Designing a nanobody against a PadR-family transcription regulator

The surface this nanobody covers is built from helices and neighbouring loops. Alanines, leucines and a methionine give it a largely nonpolar character, interrupted by charged arginine and glutamate side chains. It belongs to the target, a transcription regulator PadR N-terminal domain-containing protein from the Terrabacteria group. All structures and binding effects described here are computed, not measured.

Target sequence: MARTMSEPTYFILAALLDGPSHGYGVIKLAEQESGGRVRLAVGTLYGALDRLAGAGLVELDREETVQGRPRRYYRITPAGREAVTAEAERMRQAARAVTRRISPRTAQA

Starting nanobody sequence: QLQLVESGGGLVQAGGSMRLSCAASRNVEDLFVGWHRQAPGKQRELVAKIYRKFIDYADSVKGRFTISRDNTKNTVYLQMNSLKVEDTAVYYCAALSLEDLELYWGQGTQVTVSS

A model of the two together, with the target as the first chain:
């Protein structure tokens, strides 16, 4: 069975778990949390946010003006929170299949 | 990849009922699935959507249509009651894949409501 969520999508949603964020905030946190593997161009991020908003996983929280320019904040919805949480659990189970077998010291944690 | 096949459309008299089925080629439990419709000369519109316990309807069908899912059959249903002539359209099943953020469509099934 293939995975149900791409890594960029996972870290975009994860970046919104602690509250609303704007696009640059999401980009920065996704890169940090992925260990550098997820590096989003601004256009790619907003394309993904539009798709996720259409599916009801995120929504516009507010729009404000920063230095004369609009800044959009997005928040994760209950459906989005459930989607990312389900993927995190799937990955946890997959990781345990390996760590349980290759290190007895790891298996005790 | 993901294939969707609609069935159940046809001719029905106003006030009648009909159930559409959308069979998916893979598990529907974690899919974002929606029913859309397109009447002649009109834009395609979302009618109902389902993801796990989350369900939503267009105002024009709320109270008359019910979306549901049977995970053992990998099938999503649209129960349509109290049908009106204005419900006449081609009905499409669509699913969003979170793996690529692409929307996958079925071929459509015609629903014709006669007075």
């Amino acid at each position: 069975m293939a995975r149900t969520m791409s890594e960029p999508t996972y870290f975009i949603l994860a970046a919104l778990l602690d509250g609303p964020s704007h696009g640059y905030g999401v980009i920065k946190l996704a890169e940090q949390e992925s260990g550098g593997r997820v590096r989003l161009a601004v256009g790619t991020l907003y394309g993904a946010l539009d798709r996720l908003a259409g599916a009801g996983l995120v929504e516009l929280d507010r729009e404000e003006t920063v230095q004369g320019r609009p800044r959009r904040y997005y928040r994760i919805t209950p459906a989005g929170r459930e989607a990312v949480t389900a993927e995190a659990e799937r990955m946890r189970q997959a990781a345990r299949a390996v760590t349980r077998r290759i290190s007895p010291r790891t298996a005790q944690a | 990849q993901l294939q969707l096949v609609e069935s159940g459309g046809g001719l029905v008299q106003a006030g009648g009922s009909m159930r559409l089925s959308c069979a998916a080629s893979r598990n529907v439990e974690d899919l974002f699935v929606g029913w859309h419709r397109q009447a002649p000369g009109k834009q395609r519109e979302l009618v109902a959507k389902i993801y796990r316990k989350f369900i939503d309807y267009a105002d024009s069908v709320k109270g008359r249509f019910t979306i549901s899912r049977d995970n053992t059959k990998n099938t999503v249903y649209l129960q349509m009651n109290s049908l009106k002539v204005e419900d006449t359209a081609v009905y499409y099943c669509a699913a969003l894949s979170l793996e690529d953020l692409e929307l996958y469509w079925g071929q459509g099934t015609q629903v014709t409501v006669s007075s």

Residues are numbered sequentially along each chain, not by an antibody scheme. Every replacement is made in the binder, whose binding loops are CDR1, CDR2 and CDR3. Each variant is built from and compared with the working design, the best so far.

Binder R52, in CDR2, lies against target E82 and forms a salt bridge with it. Where does the R52L variant land relative to the starting design?

Result: Below it in the prediction, so R52 stays. The variant cannot be placed reliably on the target, leaving its contacts unknown. Leucine cannot pair with a negative charge, and the starting design may depend on that pairing.

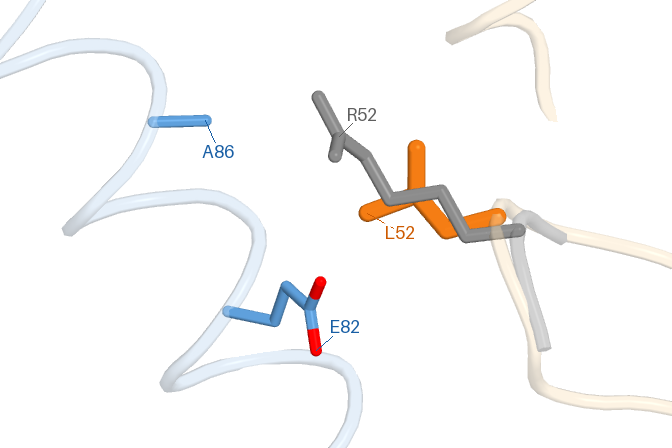
R52L near target E82 and A86, with the old side chain gray, the new one orange and target residues blue. The close-ups each come from a single predicted structure, whose polar contacts are dashed; some don't hold up in repeat predictions, and the text doesn't count them.

Binder F32, in CDR1, rests on target L57. Does F32V confer improved recognition of the target?

Result: Yes, predicted recognition improves greatly, and this becomes the working design. V32 meets target A55. Elsewhere, binder D30 reaches target T4, and binder K49 hydrogen-bonds to the backbone of target G54. The smaller nonpolar side chain probably lets the surrounding loops settle closer.

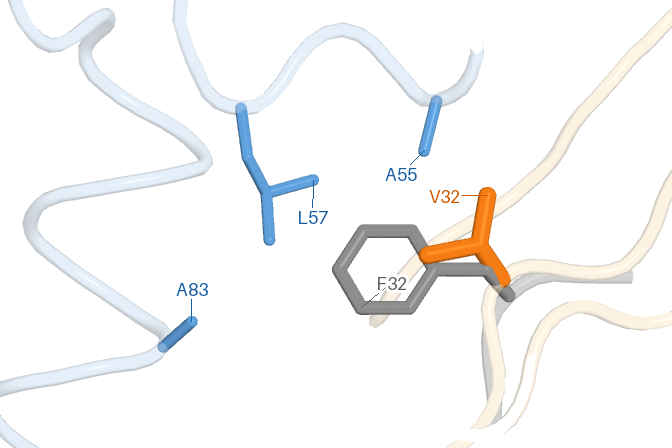
F32V beside target A55, L57 and A83.

Binder D30 touches target T4 and forms a salt bridge with target R90, while binder F54, in CDR2, covers target P78, A79 and E82. What's the verdict on D30T+F54I?

Result: Unfavourable, with much weaker predicted binding, and neither is kept. T30 still touches target T4 but has no salt bridge, and I54 reaches only target A79. Binder K49 trades its hydrogen bond for contact with target A55, and binder E99 leans on target T4. The lost charge pair and the reduced coverage could both contribute.

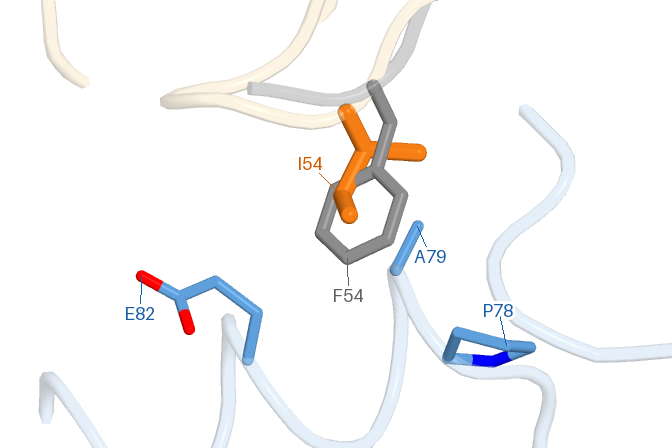
F54I beside target P78, A79 and E82.

Binder K49, in CDR2, hydrogen-bonds to the backbone of target G54, and binder E99, in CDR3, shares a backbone hydrogen bond with target T4. Where does K49L+E99N land relative to the working design?

Result: Above it, as modelled, and both replacements are carried forward. L49 sits against target A79, while N99 only grazes target T4, M5 and S6. Binder V32 shifts from target A55 to L57, binder L96 gains target L52 and A55, and binder D30 and R52 draw away from target T4 and E82, respectively. A better nonpolar fit is plausible, though this variant cannot separate the two replacements.

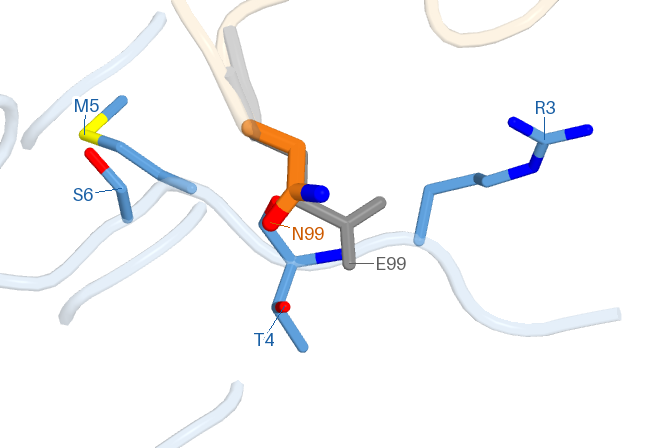
E99N alongside target R3, T4, M5 and S6.

Binder I55, in CDR2, has no lasting contact with the target. Does I55T improve recognition?

Result: No; predicted recognition is essentially unaffected, and I55 stays. Threonine also fails to engage the target, which probably explains why the added polarity matters little.

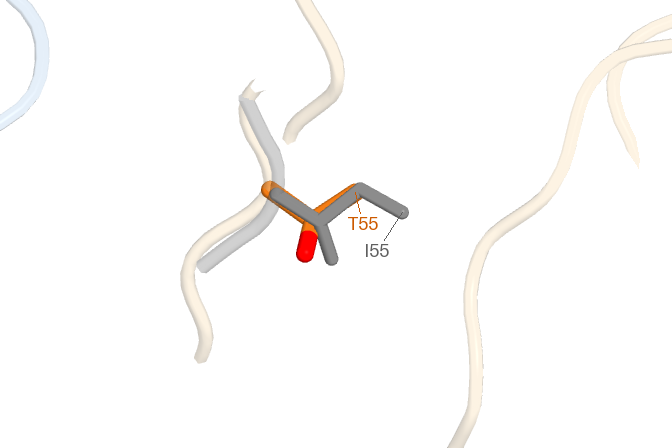
I55T, with no target residue close enough to be drawn.

Binder N99 brushes target T4, M5 and S6. What's the verdict on N99T?

Result: Neutral. Computed binding is about the same, and N99 stays. T99 rests more firmly on target T4, but that contact alone seems to add little.

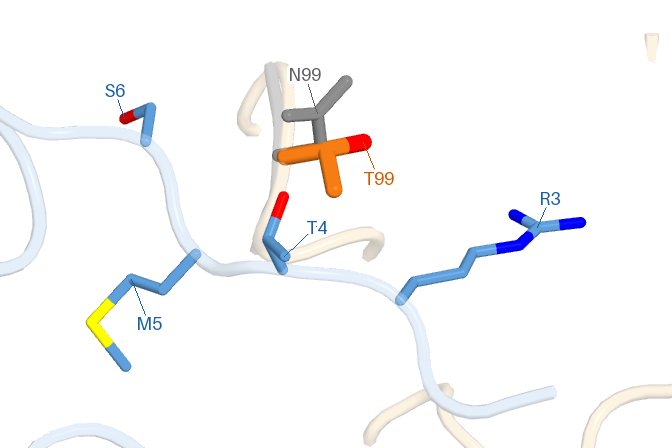
N99T alongside target R3, T4, M5 and S6.

Binder L96, in CDR3, nestles against target L52 and A55. Where does L96W land relative to the working design?

Result: Far below it in the prediction, so L96 stays. No dependable bound arrangement emerges. Tryptophan's double ring is probably too bulky for the space leucine occupies against this helix.

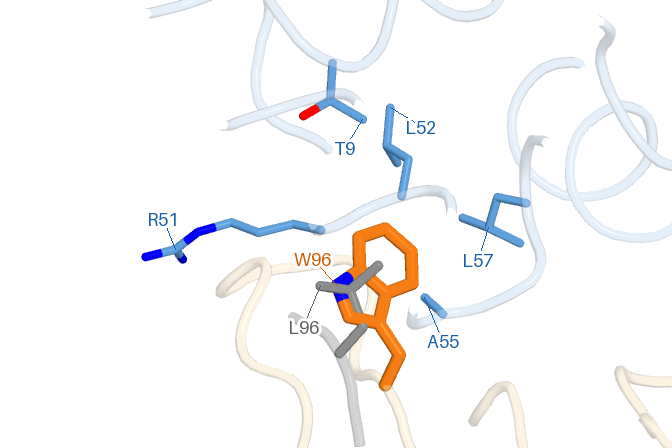
L96W among target T9, R51, L52, A55 and L57.

The ring of binder F54 spans target P78, A79 and E82. Does F54V confer improved recognition?

Result: No, predicted recognition worsens, and F54 stays. V54 touches the same residues, and binder Y51 and R52 both meet target E82, the latter with a salt bridge. However, binder L96 loses target L52, and binder L103 loses target G54. Valine may cover this helix less fully than a broad ring, despite having the same neighbours.

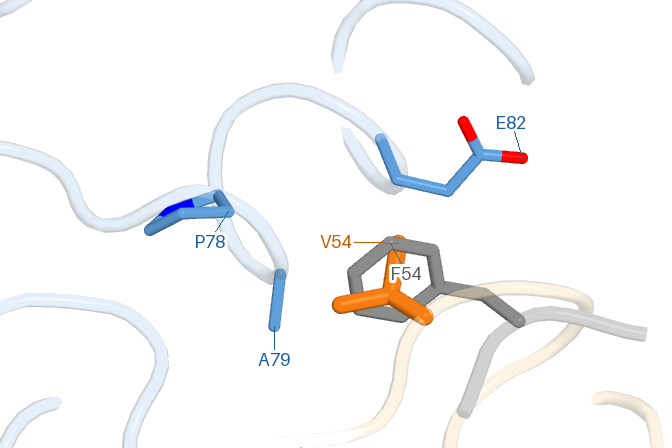
F54V beside target P78, A79 and E82.

Binder N99 remains in light contact with target T4, M5 and S6. What's the verdict on N99S?

Result: Neutral, with predicted binding little changed, so the replacement is not adopted. Serine skims the same residues, suggesting that small polar side chains are interchangeable beside this loop.

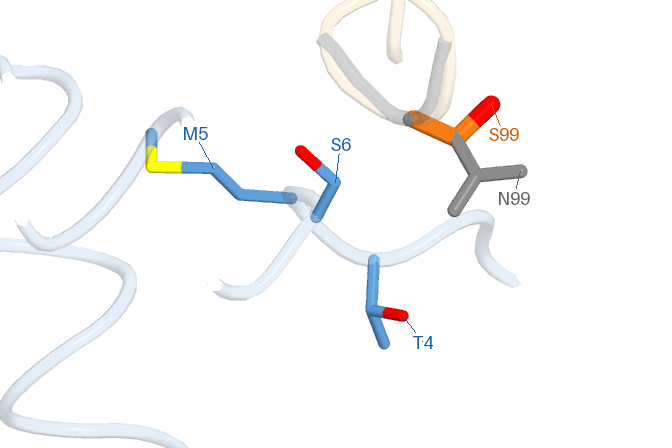
N99S alongside target T4, M5 and S6.

Binder L98, in CDR3, contacts target M5 and L57, and its backbone hydrogen-bonds to that of target S6. Where does L98I land relative to the working design?

Result: Below it, by computation, and L98 stays. I98 keeps target M5 but loses target L57 and the hydrogen bond. Binder L96 parts from target L52, while binder L103 gains target A55. Isoleucine matches leucine in size but branches nearer the backbone, which may disturb both the side-chain fit and the backbone pairing.

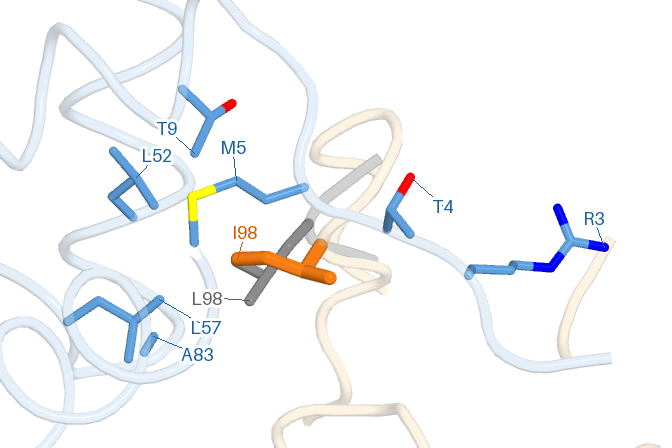
L98I with nearby target residues including M5, T9, L52 and L57.

Binder R52 has no stable target contact in the working design, whereas binder L98 touches target M5 and L57 and bonds to the backbone of target S6. Does R52K+L98Y improve recognition?

Result: No, modelled recognition worsens sharply, and neither is kept. K52 is likewise unengaged, and Y98 retains only target M5. Again binder L96 loses target L52 and binder L103 gains target A55. The resemblance to L98I suggests a poor fit for tyrosine, but a cost from R52K cannot be excluded.

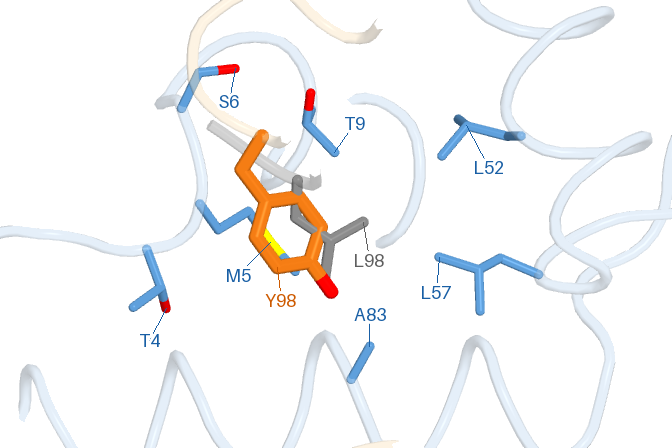
L98Y with nearby target residues including M5, S6 and L57.

Binder L103, in CDR3, lies over target G54. What's the verdict on L103W?

Result: Unfavourable, with binding predicted to be far weaker, so L103 stays. W103 meets target A55 instead. Binder V32 gains target A55 and binder R52 gains target E82, but binder L49 and L96 lose target A79 and L52, respectively. Glycine allows a close approach, and a large ring there may force the binder to sit differently.

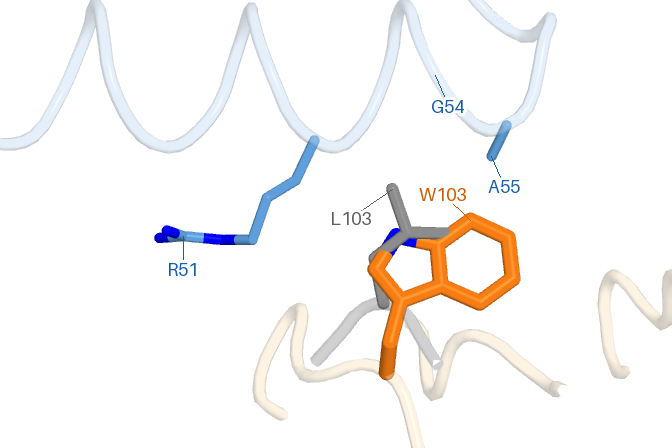
L103W beside target R51, G54 and A55.

Binder F54 covers target P78, A79 and E82, and binder N99 skims target T4, M5 and S6. Where does F54V+N99L land relative to the working design?

Result: On par in the prediction, and the working design is unchanged. V54 keeps the same neighbours, while L99 lies along target R3, T4 and M5 and makes a backbone hydrogen bond with T4. Binder D30 gains target T4, binder Y51 and R52 gain target E82, and binder L103 loses target G54. Since F54V alone is unfavourable, the fuller contact of L99 appears to offset its cost.

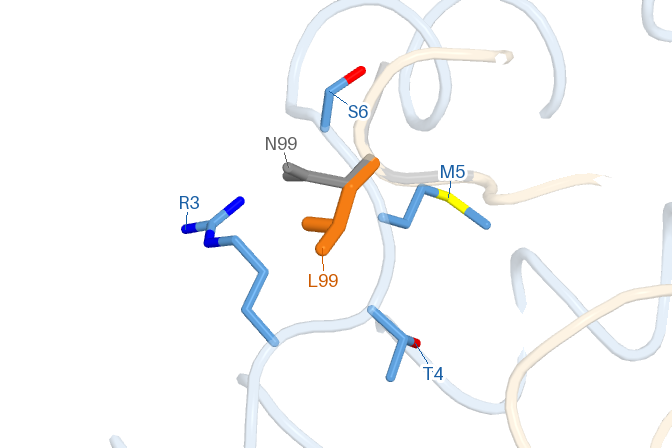
N99L alongside target R3, T4, M5 and S6.

Binder Y51, in CDR2, leans on target A83. Does Y51M confer improved recognition?

Result: No; computed recognition is about the same, and Y51 stays. M51 holds target A83 and adds E82, while binder L103 leaves target G54. A flexible nonpolar chain seems able to stand in for the ring.

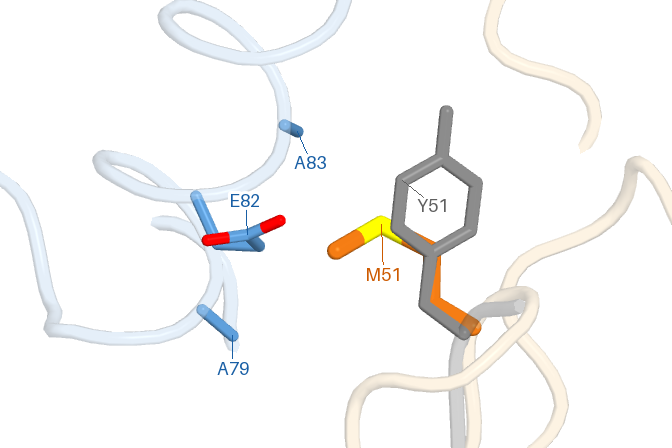
Y51M beside target A79, E82 and A83.

Binder L49 and F54 both touch target A79, and F54 also covers target P78 and E82. What's the verdict on L49K+F54V?

Result: Unfavourable, with much weaker binding expected, and neither is kept. K49 turns to target A55, and V54 retains only target A79. Binder V32 and R52 gain target A55 and E82, respectively, while binder L96 and L103 lose target L52 and G54. The drop exceeds that of F54V alone, suggesting that leucine suits this nonpolar patch better than charged lysine.

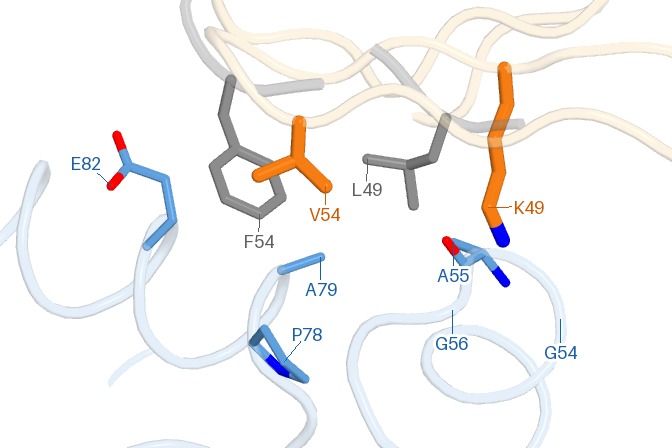
L49K+F54V with target G54, A55, G56, P78, A79 and E82.

Binder L101, in CDR3, fits among target T9, A48, R51 and L52, and its backbone hydrogen-bonds to R51. Where does L101Q land relative to the working design?

Result: Below it, as modelled, so L101 stays. Q101 keeps the bond to target R51 and adds one to the backbone of target A48, but rests against A48 alone. Binder H36 gains a hydrogen bond to the backbone of target G54, binder L96 swaps target L52 for L57, and binder L103 gains target A55. The new hydrogen bonds apparently do not repay the lost nonpolar contact.

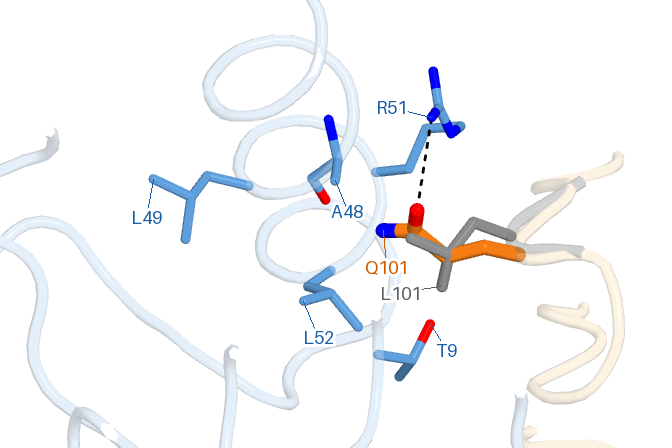
L101Q among target T9, A48, L49, R51 and L52.

Binder D100, in CDR3, makes no persistent contact with the target. Does D100P improve recognition?

Result: Yes, predicted recognition improves, and P100 joins the working design. Proline has no lasting target contact either, but binder N99 now rests on target M5, and binder L96 exchanges target L52 for R51 and L57. The effect is probably indirect: proline restricts the backbone and may hold the loop in a suitable shape. Removing the negative charge could also help.

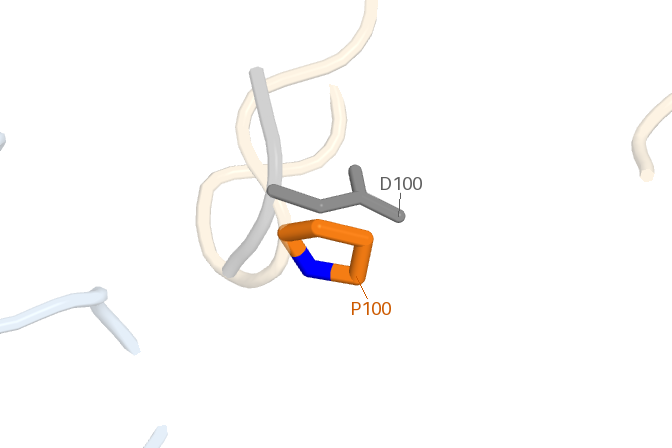
D100P, with no target residue close enough to be drawn.

Binder L96 now touches target R51, A55 and L57. What's the verdict on L96Y?

Result: Unfavourable, with far weaker predicted binding, and L96 stays. The variant's position on the target is too uncertain to assign contacts. Together with L96W, this suggests that the site lacks room for a large aromatic side chain.

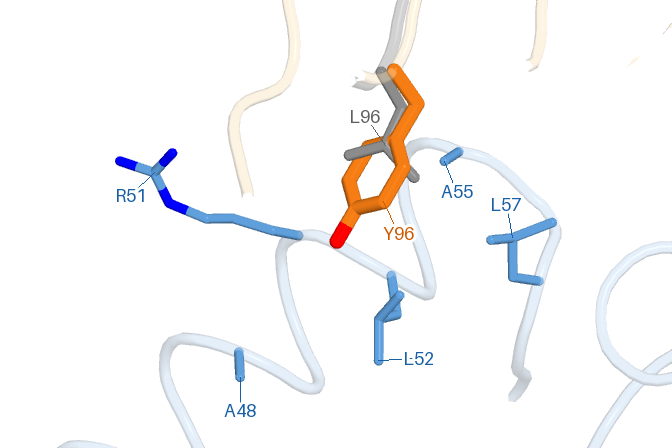
L96Y among target A48, R51, L52, A55 and L57.

The best design overall is F32V+K49L+E99N+D100P. It is predicted to bind far better than the starting nanobody, and its interface is modelled with confidence.

Final nanobody sequence: QLQLVESGGGLVQAGGSMRLSCAASRNVEDLVVGWHRQAPGKQRELVALIYRKFIDYADSVKGRFTISRDNTKNTVYLQMNSLKVEDTAVYYCAALSLNPLELYWGQGTQVTVSS

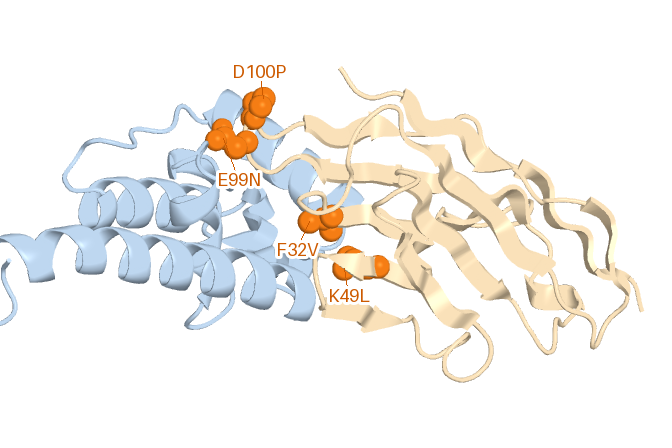
The whole final complex, with the target pale blue, the binder pale orange and the side chains that differ from the start as orange spheres.

For this target, the predictions favour a closely fitted nonpolar interface led by the leucines of CDR3. Binder L96 meets target R51, A55 and L57, and binder L98 touches target M5 while pairing with the backbone of target S6. Binder L101 fits against target A48, R51 and L52, and binder L103 covers target R51, G54 and A55. Around them, the predictions favour a small valine at binder position 32 beside target L57, leucine at 49 against target A79, phenylalanine at 54 across target P78, A79 and E82, and proline at 100, probably for loop shape.

There is more freedom at binder position 51, which accepts tyrosine or methionine, at 55, which accepts isoleucine or threonine, and at 99, where several uncharged side chains serve. The predictions argue against large aromatic rings at binder positions 32, 96 and 103, isoleucine and probably tyrosine at 98, a smaller side chain at 54, lysine at 49 and polar glutamine at 101.